# Editing a minibinder against a Pseudomonas metallo-endopeptidase domain protein

A surface that mixes arginines with aromatic rings poses two chemical problems at once: a binder must accommodate flexible, hydrated positive charges while covering nonpolar faces close by. The site studied here, on a lysine-specific metallo-endopeptidase domain-containing protein from Pseudomonas, was of this kind. All structures and outcomes below were computed, not measured, and real binding may differ.

Target sequence: MPVRPLTSSENRTFRAARWAALRSLNYTIDQLNAGNATVARVWMGVAHPQNLQELARRLGLIRTALSNIHQNQVFYDTDPQADWFAKVNVNLQGPAHVITVAHPFFEAPTYGNDSRAGTLIHETSHFRDVLNTDDNADGRDACLRLVQQAQQHDGNLNAVINNADSWEYLVEDTY

Starting 74-residue minibinder: MEELKEIAKKFKEYTKGKKLDVDEDYENITELFIAYLRKNYGEKAGKYYMSPKFKDEFEEYLDEFFEYFEEELK

A model of the two together, with the target as the first chain:
């Protein structure tokens, strides 16, 4: 389907979503650095302060990358049947980062479950020069099962740490 | 507190002489606006809009502000 640049009103929505995401990331990073494990225990299966600090460091990478994604790097996929919020080409680097959004992105709330802010965090985590996350589990129930499965395999949390939705829900439930 | 359209006009005057791009400077404009609200309409105006409890209300307020502010820049 053809893609196009954002309209003026869509640009305003994107800028607000980027601010909301950056604000949510800053708050979540502060909570993790202060030792608050409540949400990290749920979505990442960790609680030890050293692990919380590592999560905060990785959220900082998302924050830095997203802060450098400007509205001329965001495009709209015109497919009216799209059932996805956003997509990225994970191989694009630095100033070439591009996010393609579809109509569900603009129908989503700014904050909270499956929000615009959460979507930007999810997609930014995918870039190979950010966190290089995969979609190992999609949705909250699948992500909770992913944590349970990792804990059953001697606490190997690689699949969780490398899962984009796990990062999204960590931030969405903290802020 | 004053109607937001009038606040946006005063904010535009407050920031005249600055070259502000609403995309590149979005975060800077937002921080300046919060500071402007705290200075001119009381410290609680900024604090309430920065807390997670009022994030949705602030987002709606900010969206309306930017609509008016962008119009003033034309």
């Amino acid at each position: 389907m053809p893609v196009r640049p954002l309209t003026s009103s869509e640009n305003r929505t994107f800028r607000a979503a980027r601010w909301a995401a950056l604000r949510s990331l800053n708050y979540t990073i502060d909570q993790l650095n202060a030792g608050n494990a409540t949400v990290a225990r749920v979505w990442m299966g960790v609680a030890h302060p050293q692990n919380l600090q590592e999560l905060a460091r990785r959220l900082g990478l998302i924050r830095t990358a997203l802060s450098n994604i400007h509205q001329n790097q965001v495009f709209y996929d015109t497919d009216p049947q799209a059932d996805w919020f956003a997509k990225v080409n994970v191989n694009l680097q630095g100033p070439a980062h591009v996010i393609t959004v579809a109509h569900p992105f603009f129908e989503a709330p700014t904050y909270g479950n499956d929000s615009r802010a959460g979507t930007l965090i999810h997609e930014t985590s995918h870039f190979r020069d950010v966190l290089n996350t995969d979609d190992n589990a999609d949705g909250r129930d699948a992500c909770l099962r992913l944590v349970q499965q990792a804990q059953q395999h001697d606490g190997n949390l690689n699949a969780v740490i490398n899962n984009a939705d796990s990062w999204e829900y960590l931030v969405e439930d903290t802020y | 507190m004053e109607e937001l359209k009038e606040i946006a006009k005063k904010f535009k005057e407050y920031t005249k002489g600055k070259k502000l791009d609403v995309d590149e400077d979005y975060e800077n404009i937002t921080e300046l606006f919060i500071a402007y609200l705290r200075k001119n309409y009381g410290e609680k105006a900024g604090k309430y809009y920065m807390s997670p409890k009022f994030k949705d209300e602030f987002e709606e307020y900010l969206d309306e502000f930017f609509e008016y502010f962008e119009e003033e820049l034309k």

## Around target Trp19 and Arg23

Round 1 introduced Met50Tyr in the binder loop before helix 3, where the methionine backbone hydrogen-bonded to target Arg23. With this edit in place, predicted binding was about the same as for the starting design, which was retained. The tyrosine lay against target Trp19 and Arg23 and hydrogen-bonded to the arginine, but binder Tyr49 lost its backbone bond to that residue, perhaps cancelling the gain.

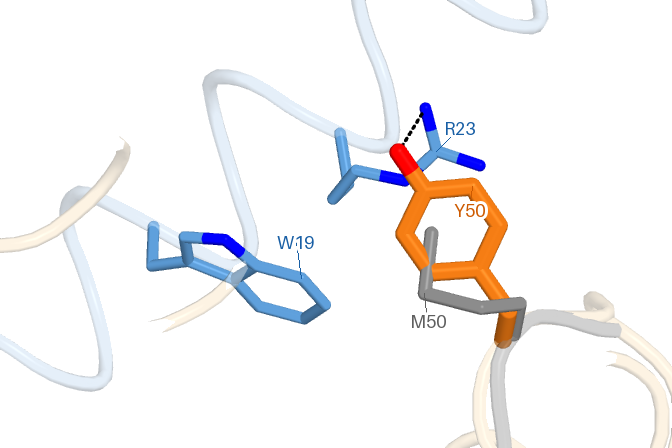
Met50Tyr beside target Trp19 and Arg23, with the old side chain in gray, the new one in orange and target residues in blue. These views use one predicted model apiece and draw its polar contacts as dashes; only those that persist from model to model count as bonds in the text.

Round 2 tested Glu27Tyr in binder helix 2, where the glutamate rested on target Trp19. The edited binder was expected to bind less avidly than the starting design. It could not be placed reliably on the target, so crowding by the larger ring remained only a conjecture.

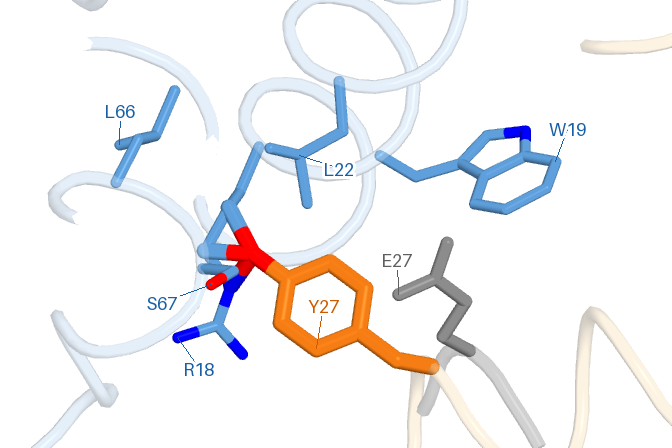
Glu27Tyr with target Arg18, Trp19, Leu22, Leu66 and Ser67.

Round 3 made Leu62Tyr in binder helix 3, where the leucine grazed target Trp19. Judged against the starting design, the edit diminished predicted binding. No dependable pose emerged; a rigid ring with a polar tip may have fitted poorly in the leucine's space.

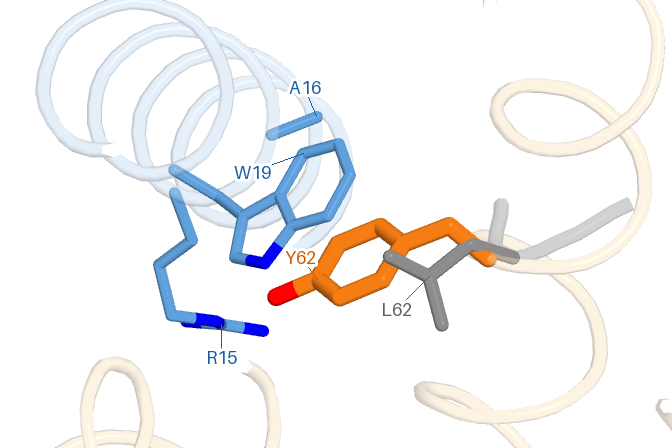
Leu62Tyr with target Arg15, Ala16 and Trp19.

Round 4 shortened the same leucine, at the edge of target Trp19, through Leu62Val. The expectation was that this weakened binding relative to the starting design. The pose was again uncertain, but losses with both a larger and a smaller residue suggested that leucine's size and shape suited the position.

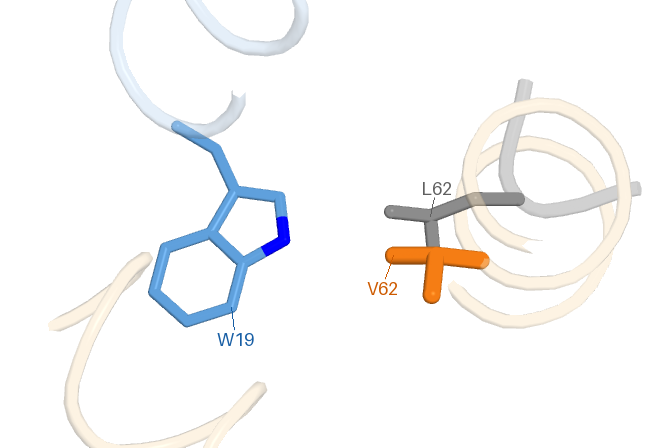
Leu62Val beside target Trp19.

Round 5 introduced Met50Asp, replacing the loop methionine whose backbone bonded to target Arg23. Per the model, the edit probably raised affinity over the starting design, and it was carried forward. The aspartate only brushed Arg23, so direct contacts did not explain the gain. A negative charge near the arginine, which neither methionine nor tyrosine supplied, may have helped.

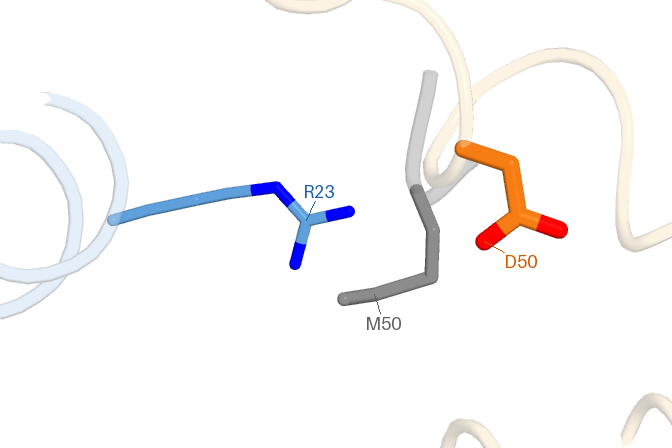
Met50Asp beside target Arg23.

## The binder's amino terminus and helix 3

Round 6 tested Met1Asn at the binder's amino terminus, which had no persistent contact with the target. With Met1Asn in place, computed binding roughly matched that of the best design so far, and the edit was not kept. The asparagine likewise formed no lasting contact. Elsewhere, binder Asp23 lost its salt bridge to target Arg18 and its hydrogen bond to the target Gln71 backbone, without evident cost.

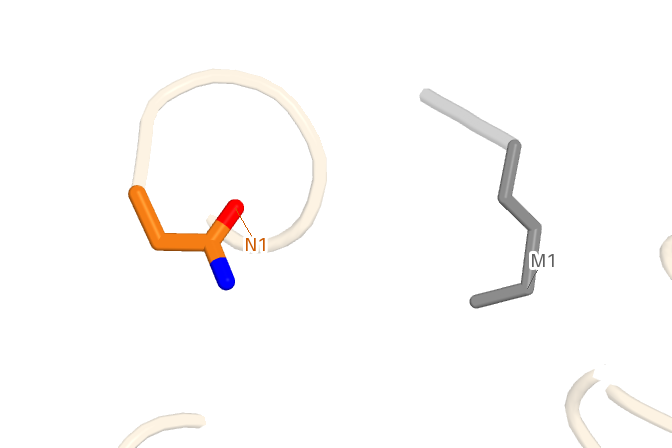
Met1Asn, with the old binder laid onto the new pose and no target residue near enough to draw.

Round 7 made Glu59Gln in helix 3, where the glutamate hydrogen-bonded to target Thr110 and lay against both it and Tyr111. This binder was predicted to bind far more avidly than the best design so far, and the edit was kept. Glutamine still touched both residues, hydrogen-bonded to Tyr111 instead and reached target Trp19, while binder Glu27 lost a contact with target Leu22. A neutral amide is cheaper to strip of water than a carboxylate, which plausibly suited these aromatic surroundings.

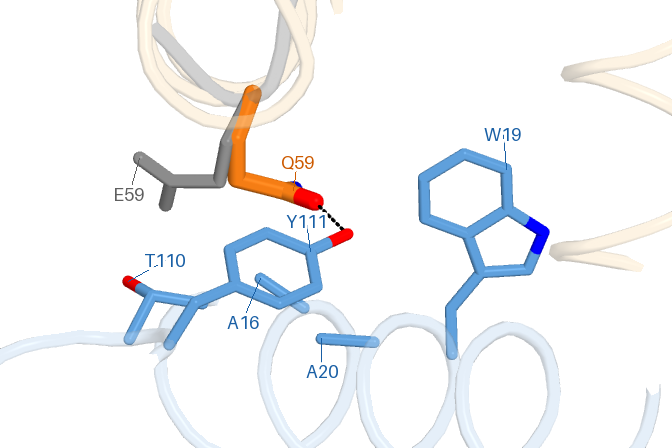
Glu59Gln with target Ala16, Trp19, Ala20, Thr110 and Tyr111.

Round 8 introduced Asp56Glu in helix 3, where the aspartate skimmed target Tyr111. Judged against the best design so far, it conferred no clear change in modelled binding and was set aside. The longer side chain settled against Tyr111, but this contact apparently added little.

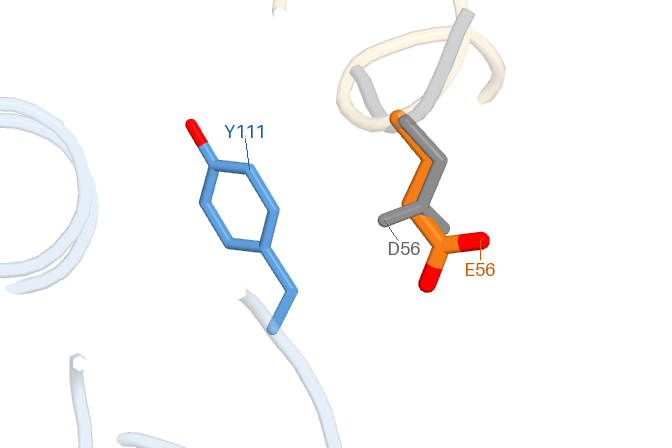
Asp56Glu beside target Tyr111.

Round 9 reversed a helix 3 charge with Asp63Lys, at a residue in marginal contact with target Ala16. The prediction was that this greatly weakened binding relative to the best design so far. The lysine found no stable partner, binder Gln59 lost its Trp19 contact and Tyr111 hydrogen bond, and binder Tyr49 lost its bond to target Arg23. New salt bridges from binder Glu27 and Asp50 to target Arg18 and Arg23, respectively, did not compensate. Positive charge facing an arginine-rich helix may have shifted the binder.

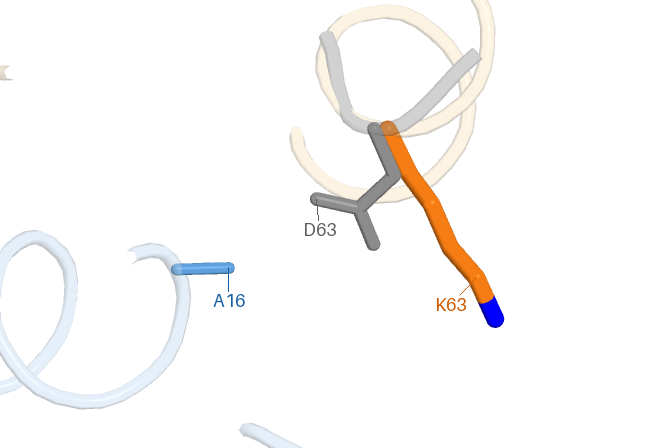
Asp63Lys beside target Ala16.

Round 10 tested Lys55Thr in helix 3, where the lysine lay against target Tyr111 and Tyr175 and hydrogen-bonded to the latter's backbone. Per the model, affinity probably fell far below that of the best design so far. Threonine held none of these contacts, presumably being too short. Binder Gln59 also lost its Thr110 contact and Tyr111 bond, and binder Asp23 drew away from target Arg15.

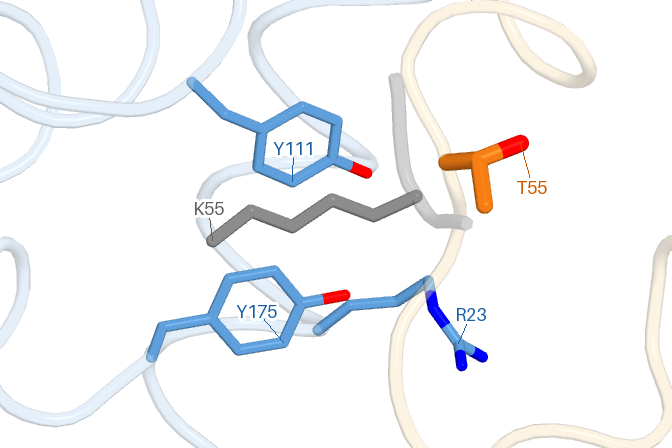
Lys55Thr with target Arg23, Tyr111 and Tyr175.

## Along the target's arginine-rich helix

Round 11 made Ser51Asp in the loop before helix 3, where the serine lightly touched target Arg23. With this edit in place, predicted binding was stronger than for the best design so far, and it was carried forward. The contact stayed marginal, so longer-range attraction to the arginine was a possible explanation, as at position 50.

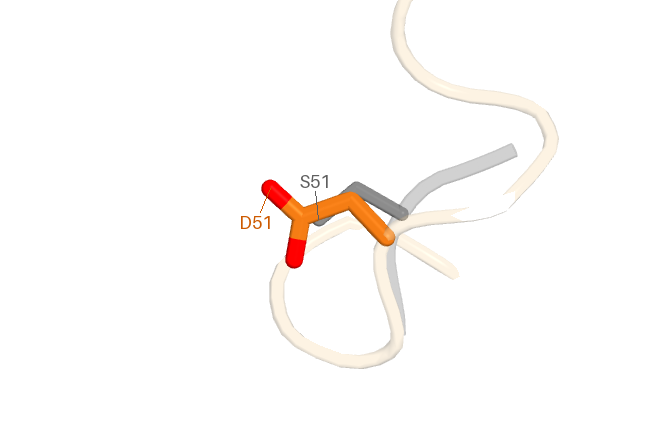
Ser51Asp, with no target residue near enough to draw.

Round 12 introduced Glu27Leu at the helix 2 glutamate resting on target Trp19. The resulting binder was expected to bind far less avidly than the best design so far. Leucine touched target Trp19 and Leu22, but binder Val22 and Tyr26 lost their respective contacts with target Arg15 and Ala16. Both leucine and tyrosine removed a negative charge here, suggesting that the acid mattered near the target's arginines.

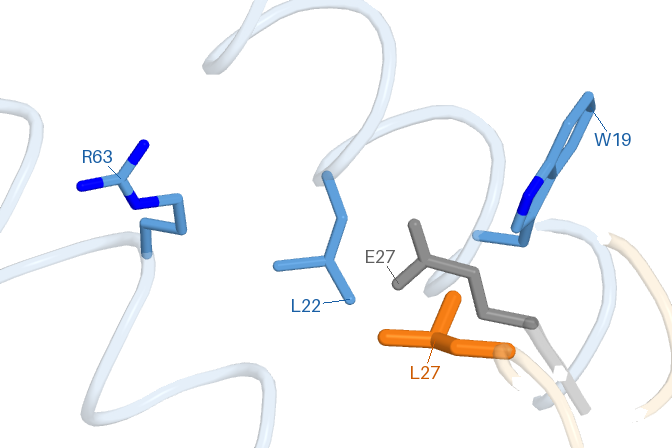
Glu27Leu with target Trp19, Leu22 and Arg63.

Round 13 tested Glu67Asp in helix 3, where the glutamate lay alongside target Arg12. Judged against the best design so far, the edit diminished computed binding. The aspartate formed a salt bridge with Arg12 while binder Glu70 lost its own, apparently an unfavorable exchange.

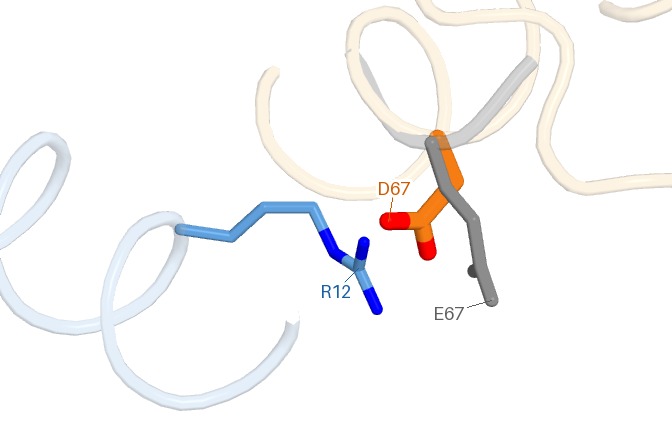
Glu67Asp beside target Arg12.

## Facing target Thr110 and Tyr111

Round 14 applied Gln59Glu, restoring the original helix 3 residue where glutamine by then rested mainly on target Trp19. Binding was predicted to weaken greatly relative to the best design so far. The glutamate touched target Thr110 instead, and the backbone bond to target Arg23 passed from binder Tyr49 to Asp50. This supported the inference from round 7 that a carboxylate was poorly suited here.

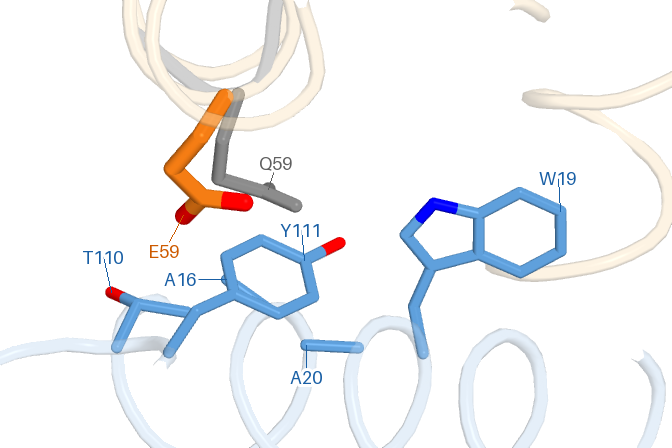
Gln59Glu with target Ala16, Trp19, Ala20, Thr110 and Tyr111.

Round 15 made Asp56Asn, neutralizing the helix 3 aspartate that skimmed target Tyr111. Per the model, affinity probably stayed level with the best design so far, and the edit was not kept. Asparagine made the same glancing contact. Together with round 8, this suggested that the position tolerated modest changes in length or charge.

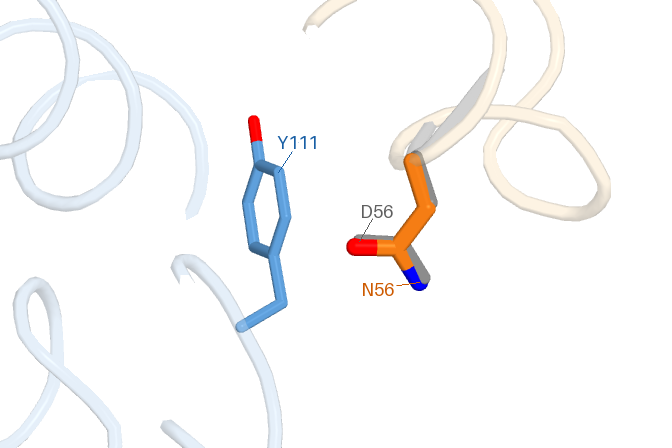
Asp56Asn beside target Tyr111.

## The whole interface

The best design overall combined Met50Asp, Ser51Asp and Glu59Gln. Its interface was confidently modelled, and its predicted binding far exceeded that of the starting design.

Final sequence: MEELKEIAKKFKEYTKGKKLDVDEDYENITELFIAYLRKNYGEKAGKYYDDPKFKDEFQEYLDEFFEYFEEELK

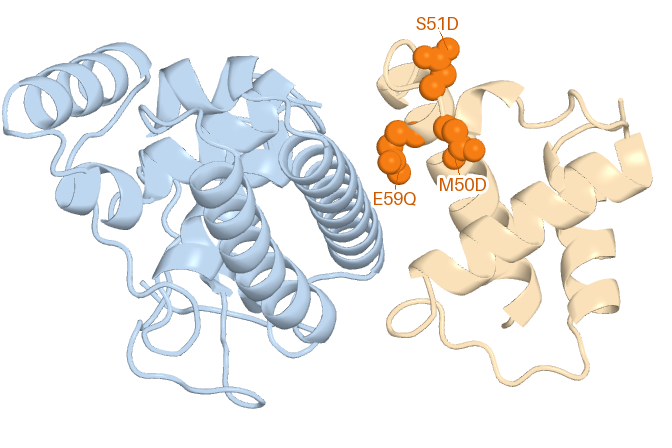
The final complex, with the target in pale blue, the binder in pale orange and side chains that differ from the start as orange spheres.

The predictions favored a binder that surrounded target Trp19 with Tyr26, Glu27, Thr30, Tyr49, Phe58, Gln59 and Leu62. Among the residues tried, they preferred a neutral amide at 59, leucine at 62 and glutamate at 27, with a long lysine at 55 reaching target Tyr111 and Tyr175. Around this center they favored binder acids facing target arginines: Asp23 by Arg18, Asp50 and Asp51 loosely near Arg23, Glu67 by Arg12, and Glu70 bridging Arg12 and Arg15. They disfavored lysine at 63, glutamate at 59, shorter side chains at 55 or 67, resizing Leu62, and exchanging Glu27 for a more hydrophobic residue.